# Designing a minibinder against a BMT5-like domain

The target was a 25S rRNA (uridine-N(3))-methyltransferase BMT5-like domain-containing protein from Pentapetalae.

Target sequence: MGRRSKKAKWKAHYNSKQKILLVGEGNFSFSACLATAFGSATNMVATSLYSERNLRKKHGSSEANLQLLKSKGCLVLHGVNVHDMNRHPTLSQMKFDIIIFNFPHAGFFHPFKENDNKVIKRHKHLVKAFFKSAREMLDEDGEVHVTHRNDHPYKQWNLEELARESGLILKETVEFSKKDFPGYENKRGSGSKSDQTFPLKDCYTFKFSIEKNYNQLMWTLGSEVVAALKNLLSINNES

Starting binder, 68 residues: SDDAEEKRQFREYLRELEEVYEELERRLRRVRDSGDGDEDAEQEAEELLSMMEILRFFMRFFRREIAQ

Predicted starting complex, target first:
Amino acid sequence: MGRRSKKAKWKAHYNSKQKILLVGEGNFSFSACLATAFGSATNMVATSLYSERNLRKKHGSSEANLQLLKSKGCLVLHGVNVHDMNRHPTLSQMKFDIIIFNFPHAGFFHPFKENDNKVIKRHKHLVKAFFKSAREMLDEDGEVHVTHRNDHPYKQWNLEELARESGLILKETVEFSKKDFPGYENKRGSGSKSDQTFPLKDCYTFKFSIEKNYNQLMWTLGSEVVAALKNLLSINNES
Amino acid sequence: SDDAEEKRQFREYLRELEEVYEELERRLRRVRDSGDGDEDAEQEAEELLSMMEILRFFMRFFRREIAQ
Repeated sequence: MGRRSKKAKWKAHYNSKQKILLVGEGNFSFSACLATAFGSATNMVATSLYSERNLRKKHGSSEANLQLLKSKGCLVLHGVNVHDMNRHPTLSQMKFDIIIFNFPHAGFFHPFKENDNKVIKRHKHLVKAFFKSAREMLDEDGEVHVTHRNDHPYKQWNLEELARESGLILKETVEFSKKDFPGYENKRGSGSKSDQTFPLKDCYTFKFSIEKNYNQLMWTLGSEVVAALKNLLSINNES
Repeated sequence: SDDAEEKRQFREYLRELEEVYEELERRLRRVRDSGDGDEDAEQEAEELLSMMEILRFFMRFFRREIAQ
């Protein structure tokens, strides 16, 4: 029983033992994908900005995903705003290994286009608030993962700079592939086409760590590597 | 301050990384000079290049942190 039970189950970068917070879910298809792969979602908290009522109006497919999440033990929270989620009555008592925000977007502001500086500033304000709140909710070795487009004008958001303002450093950037997440539907956020998908070329998952902890790790690993190489190369170290 | 002391430590560490990297470069040149077409020499050159890539990873990291 104990020796063969409870091995971590993996889906891409995520495993079933991690305490995972998912922020800004639309129809909850990403959360449902992870819960299915893990077989259990008791370590997961999945959240949406929308009230349960408004969610049902906007995303008809969410009901099936929500039932799946609940049946697998996921805590589902509605009406969660990144600006104050660290003070949420339930979330404020929790720390997470991974905090995920896929394709953050502050909404459309007619008549302005996505490349308008005012629109970009609104998106950056949302993401900055997310990093600030998420930083306070991370466990010691936790990571923040943001999936985002890297083409024009989305590269201008400069996620690395925004994260650094909250003491988070970009650890790794990996290409995002929808094929790794069967069942995930990357829907548009709002507007008349809110239930349509968009192309996923040039999308990446940006992985951030707590800056002080990551710097300490890099120093320790680098020192060990240098010492090993000096030994191997017979370079004279101070004695 | 703590940040200034950390950066001084990173600069000293970066110099140490660079020293080892230069030794790897010298060894790589010697291997290539003596081992034209030799399979063992090509294997050693690949190993040296791999070690140099690992060092470049750490060097890039600390250079960025020092520049902050």

All structures and outcomes described here are predictions from a structural model, and none was verified by experiment.

## Round 1: Y13L and M51Y

Tyr13, in the binder's first helix, lay against target Trp219, Gly222, Ser223 and Val226 and hydrogen-bonded to the backbone of Gly222 and Ser223. Met51, in its second helix, touched target Leu229 and Leu232. Carrying Y13L and M51Y, the modelled complex appeared far more stable than the starting one, and this variant became the parent sequence.

Leu13 gave up the hydrogen bonds and Val226 but kept its other neighbours, while Tyr51 met the same leucines as methionine had. Binder Glu16 stopped resting against target Lys230, though their salt bridge remained. A compact side chain may have fitted better beside Gly222, or a ring may have covered the leucines better, but the paired substitutions left the credit unassigned.

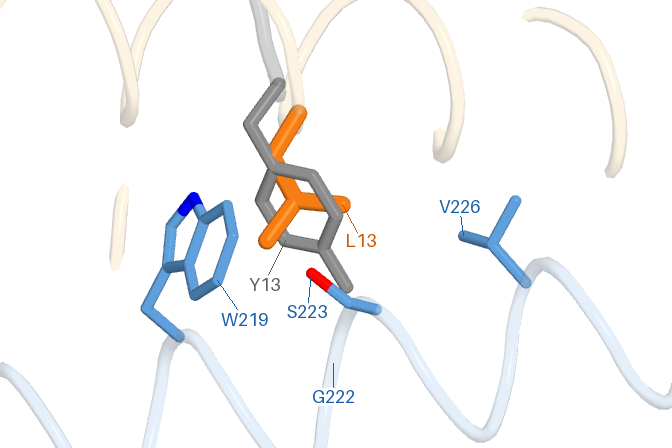
Y13L beside target Trp219, Gly222, Ser223 and Val226, with the old side chain gray, the new one orange and target residues blue. These views use one predicted model apiece and draw its polar contacts as dashes; the text follows the consensus of the predictions, so the two can differ.

## Round 2: E6M

Glu6, early in the binder's first helix, only grazed target Asn215. The binder with E6M was predicted to outbind the parent sequence, and the substitution was carried forward.

Met6 settled against Asn215. An uncharged side chain probably lay there more readily than a carboxylate, which is costly to strip of water.

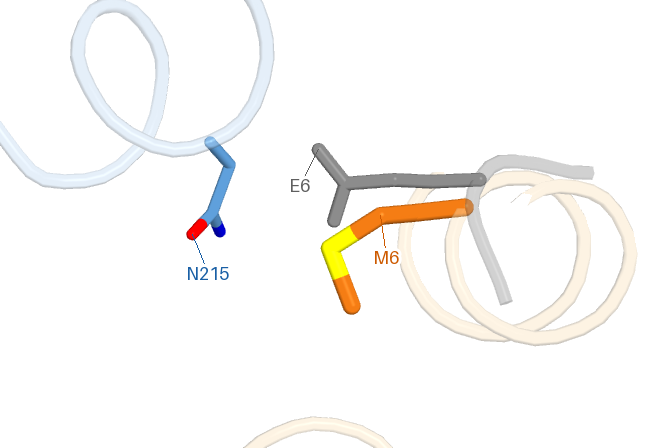
E6M beside target Asn215.

## Round 3: M6Q

The next substitution replaced that same Met6, which rested on target Asn215. With M6Q in place, the binder roughly matched the parent sequence in predicted binding, and methionine stayed.

Gln6 hydrogen-bonded to Asn215. Since glutamine is shaped like glutamate but neutral, the position seemed to favor an uncharged side chain that reached Asn215, polar or not.

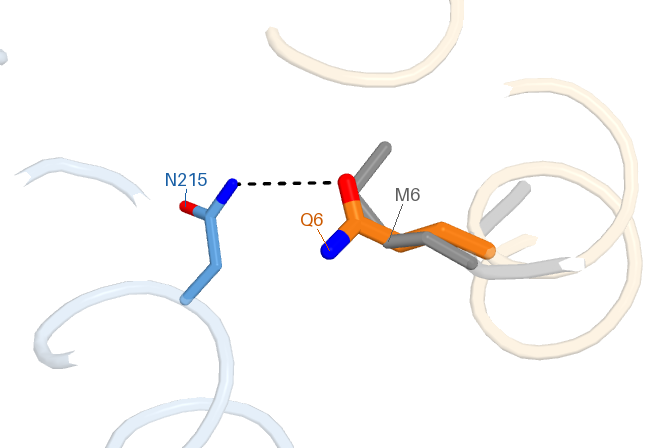
M6Q beside target Asn215.

## Round 4: I54S and L55G

In the binder's second helix, Ile54 touched target Val225 and Leu55 touched target Leu229. The computed outcome for I54S with L55G was a large loss relative to the parent sequence, which was retained.

The variant could not be placed reliably on the target, so its contacts were unknown. Both substitutions removed hydrophobic surface, and glycine also tends to destabilize helices. Either effect could have contributed, and neither substitution could be blamed alone.

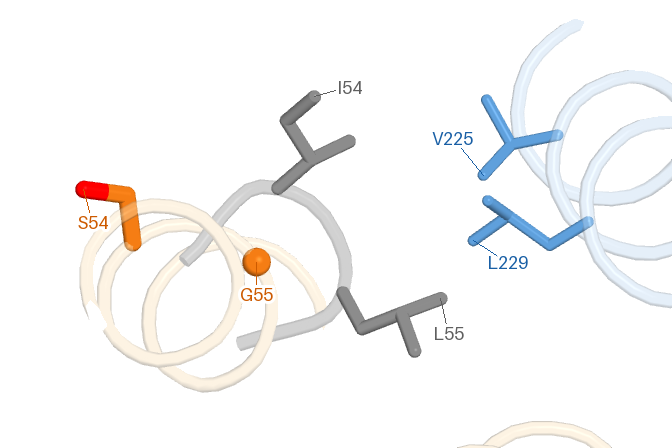
I54S and L55G near target Val225 and Leu229, with the variant laid onto the parent's pose.

## Round 5: F61K

Phe61, in the binder's second helix, contacted target Ile169, Tyr214 and Met218. F61K gave a looser predicted binder than the parent sequence and was dropped.

Lys61 still reached Tyr214 and Met218 and hydrogen-bonded to target Asn215, but it left Ile169. Binder Phe58 also lost touch with Met218, and binder Gln68 with target Arg164. A thin, charged chain was probably a poor replacement for a broad ring on this largely nonpolar patch, even with a hydrogen bond added.

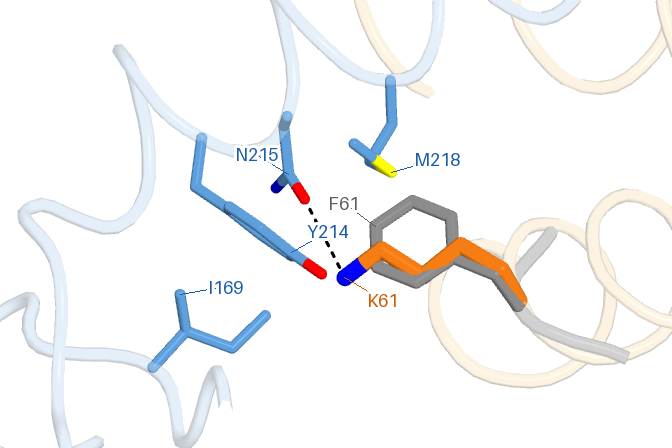
F61K among target Ile169, Tyr214, Asn215 and Met218.

## Round 6: L55I

Binder Leu55 leaned on target Leu229. Carrying L55I, the modelled complex appeared about as stable as the parent's, and leucine was kept.

Ile55 made the same contact. The site apparently accepted either branching pattern in a hydrophobic side chain of this size.

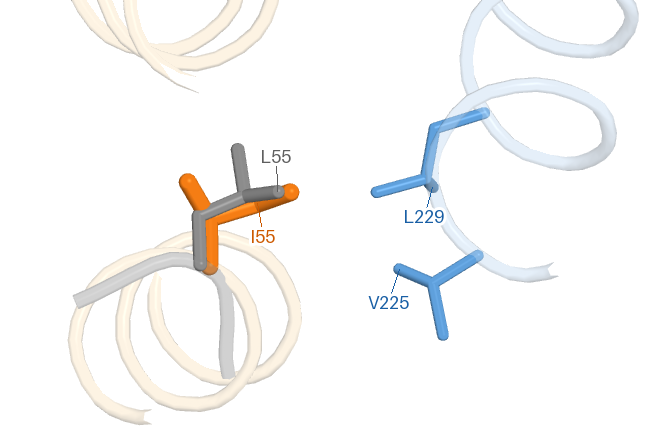
L55I near target Val225 and Leu229.

## Round 7: L13T

Binder Leu13 sat against target Trp219, Gly222 and Ser223. The binder with L13T was predicted to hold the target about as well as the parent sequence, which stayed unchanged.

Thr13 hydrogen-bonded to Trp219 and touched Gly222, but not Ser223. Binder Phe62 gained contact with Gly222, while binder Glu16 lost its salt bridge to target Lys230. These changes may have offset one another, and the position evidently needed no large hydrophobic group.

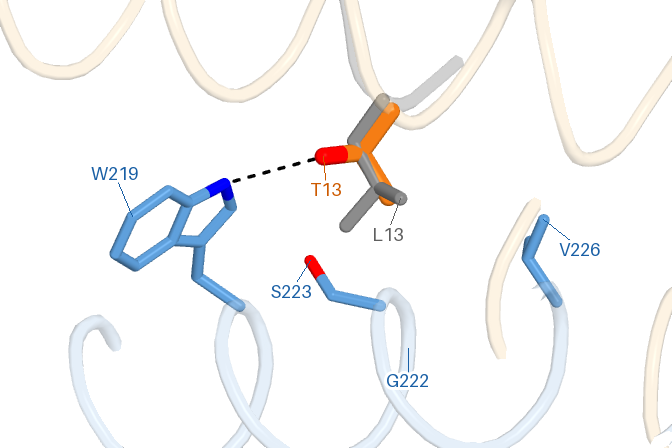
L13T beside target Trp219, Gly222, Ser223 and Val226.

## Round 8: E65Y

Glu65, late in the binder's second helix, formed a salt bridge with target Arg164 and touched Ile169, though it also lay near the like-charged Glu211. With E65Y in place, the binder underperformed the parent sequence in the prediction, so glutamate remained.

Tyr65 rested on target Asn215 instead, and binder Arg64 and Gln68 were no longer close to Arg164. The salt bridge had probably helped anchor this end of the helix, outweighing any repulsion from Glu211.

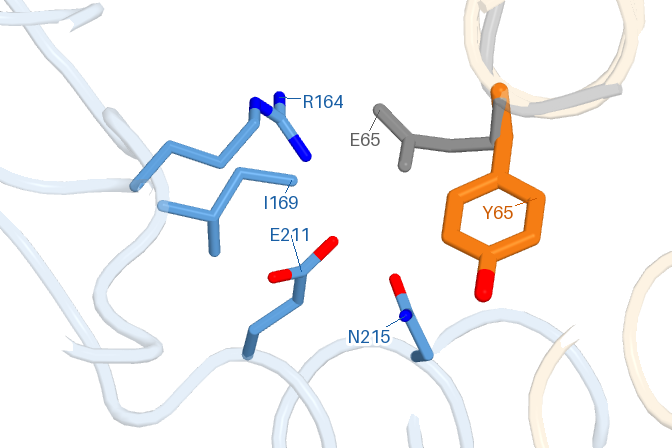
E65Y near target Arg164, Ile169, Glu211 and Asn215.

## Round 9: F10M

Phe10, in the binder's first helix, lay against target Asn215 and Trp219. Set against the parent sequence, the predicted outcome for F10M was a wash, and it was not adopted.

Met10 kept Asn215 but lost Trp219, while a backbone hydrogen bond appeared between binder Gln9 and that tryptophan. The new bond may have compensated, or the ring contact may have contributed little.

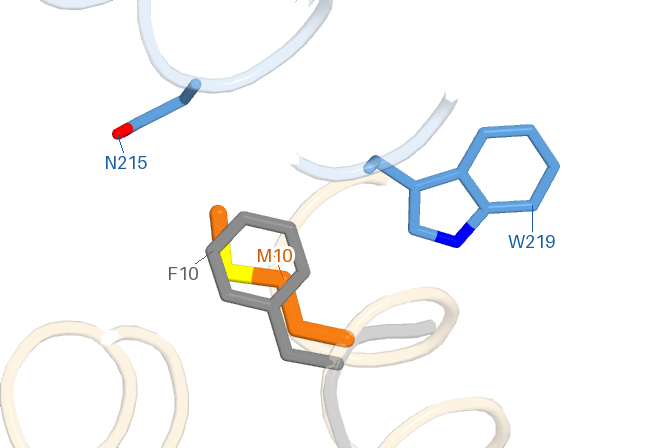
F10M beside target Asn215 and Trp219.

## Round 10: I54V

Binder Ile54 touched target Val225. I54V produced about as tight a predicted binder as the parent sequence, which was kept.

Val54, one carbon smaller, still reached Val225. Together with L55I, this suggested that these neighbouring positions tolerated small changes that preserved their hydrophobic character.

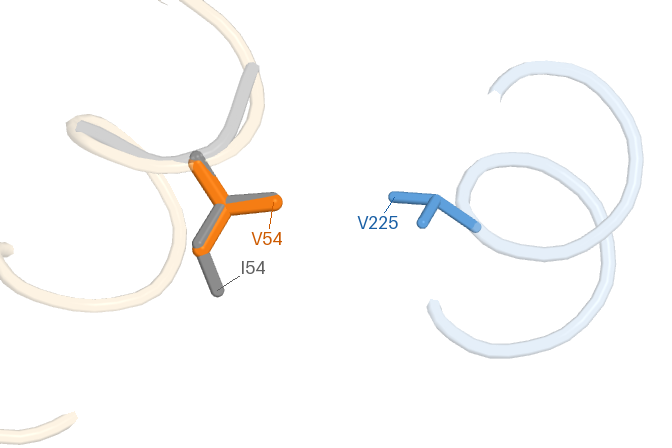
I54V beside target Val225.

## Round 11: V20W and Y51F

Binder Val20 contacted target Leu229 and Lys230 from the first helix, and Tyr51 contacted Leu229 and Leu232 from the second. Carrying V20W and Y51F, the modelled complex appeared about as stable as the parent's, and neither substitution was taken up.

Trp20 extended to target Leu233, but binder Leu24 lost that contact, so the larger ring may simply have taken over a neighbour's role. Phe51 kept both leucines. The tyrosine hydroxyl looked dispensable, although opposing effects within the pair could not be excluded.

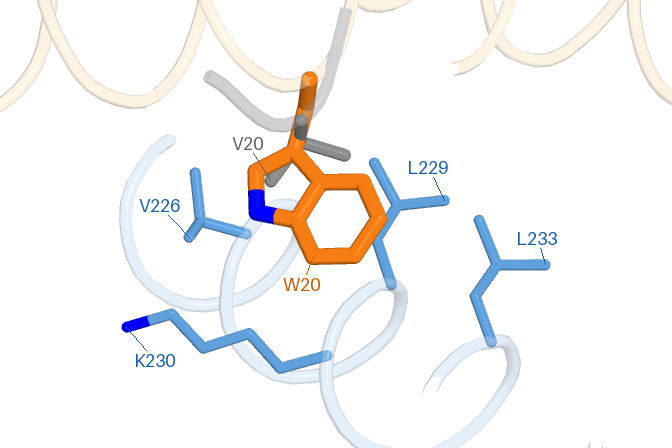
V20W near target Val226, Leu229, Lys230 and Leu233.

## Round 12: R64A

Arg64, in the binder's second helix, formed a salt bridge with target Glu160 while lying near the like-charged Arg164. The binder with R64A was predicted to bind less well than the parent sequence and was set aside.

Ala64 made no lasting contact with the target. The attraction to Glu160 was probably worth more than relief from repulsion by Arg164.

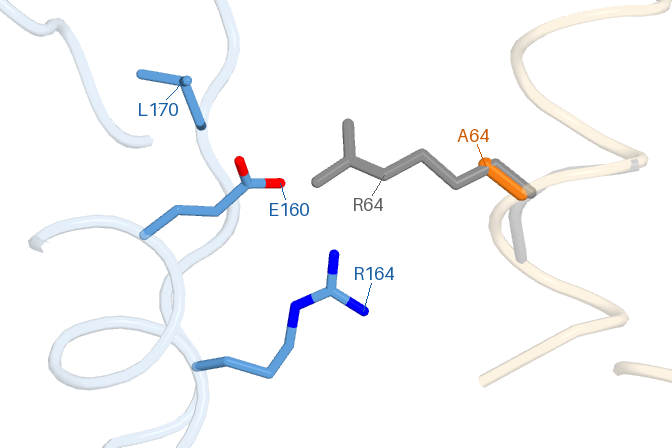
R64A near target Glu160, Arg164 and Leu170.

## Round 13: E23Q and R64S

Glu23, in the binder's first helix, touched Ile235 in a target loop, and binder Arg64 paired with target Glu160. With E23Q and R64S in place, predicted binding fell below that of the parent sequence, and both were discarded.

Gln23 shifted to target Leu233, while binder Arg27 lost both its contact with that leucine and its hydrogen bond to the leucine's backbone. Ser64, like alanine, had no stable target partner. Given R64A, the missing salt bridge was a likely cause, and the effect of E23Q remained unresolved.

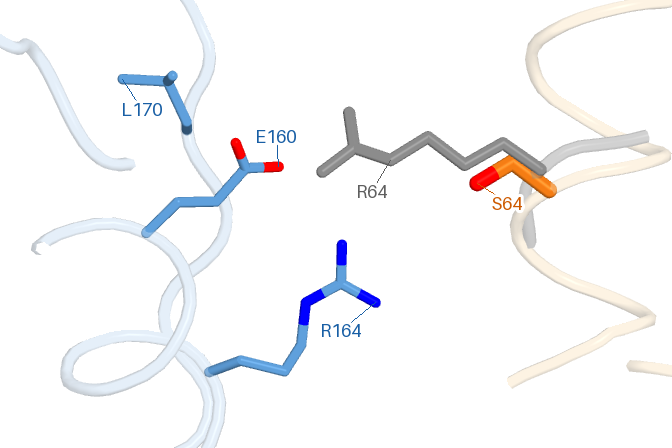
R64S near target Glu160, Arg164 and Leu170.

## Round 14: E16A and F57V

Binder Glu16 touched target Val226 and formed a salt bridge with Lys230, while Phe57, in the binder's second helix, touched target Met218. For E16A with F57V, the computed outcome was about even with the parent sequence, which again stood.

Ala16 kept only Val226, and Val57 made no consistent target contact. Both lost interactions were probably minor, which agreed with L13T losing the same salt bridge at no evident cost.

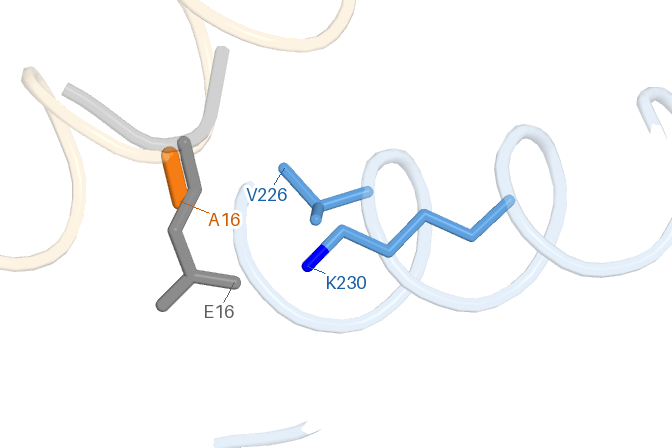
E16A beside target Val226 and Lys230.

## Round 15: Q68R

Gln68, in the loop at the binder's C terminus, rested against target Arg164. Q68R yielded a binder expected to be about as tight as the parent sequence, and glutamine was retained.

Arg68 still touched Arg164 despite their like charges. A flexible terminus may have let water screen the repulsion.

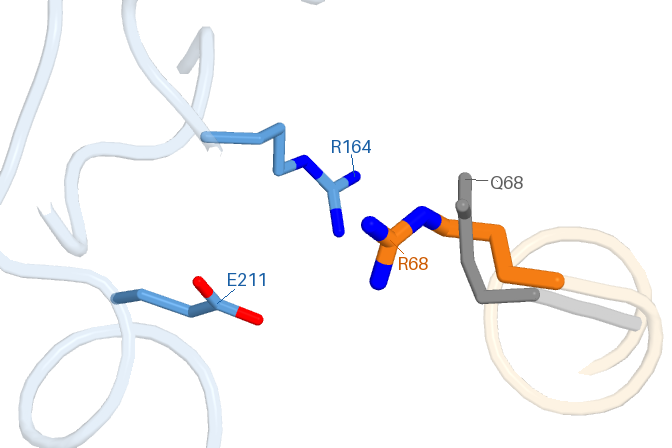
Q68R near target Arg164 and Glu211.

## The resulting design

The best design overall came from round 2 and carried E6M, Y13L and M51Y. It was predicted to bind far better than the starting binder, with a confidently modelled interface.

Final sequence: SDDAEMKRQFRELLRELEEVYEELERRLRRVRDSGDGDEDAEQEAEELLSYMEILRFFMRFFRREIAQ

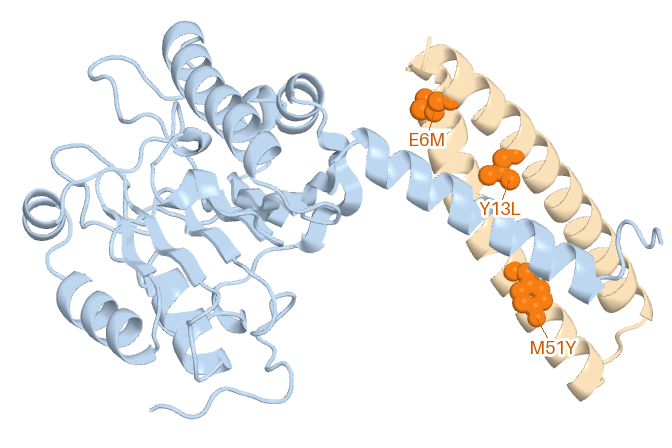
The final complex, with the target pale blue, the binder pale orange and side chains that differ from the start as orange spheres.

## What this target wants from a binder

The predictions favored hydrophobic coverage of the target helix running from Tyr214 to Leu233. Binder positions 54 and 55 accepted isoleucine or valine and leucine or isoleucine, respectively, and position 61 preferred phenylalanine to lysine. Binder Leu17, Leu24, Phe58 and Phe62 also lined this surface but were never substituted.

The best predicted combinations had leucine or threonine at binder position 13 and an aromatic ring at 51, although their separate contributions were unknown. Position 6 favored neutral methionine or glutamine against target Asn215, while positions 10, 16, 20, 57 and 68 tolerated the changes tried.

Charge appeared to matter most where binder Arg64 paired with target Glu160 and binder Glu65 with target Arg164. The predictions argued against breaking those salt bridges, placing lysine at 61, leaving glutamate at 6, or reducing positions 54 and 55 together to serine and glycine.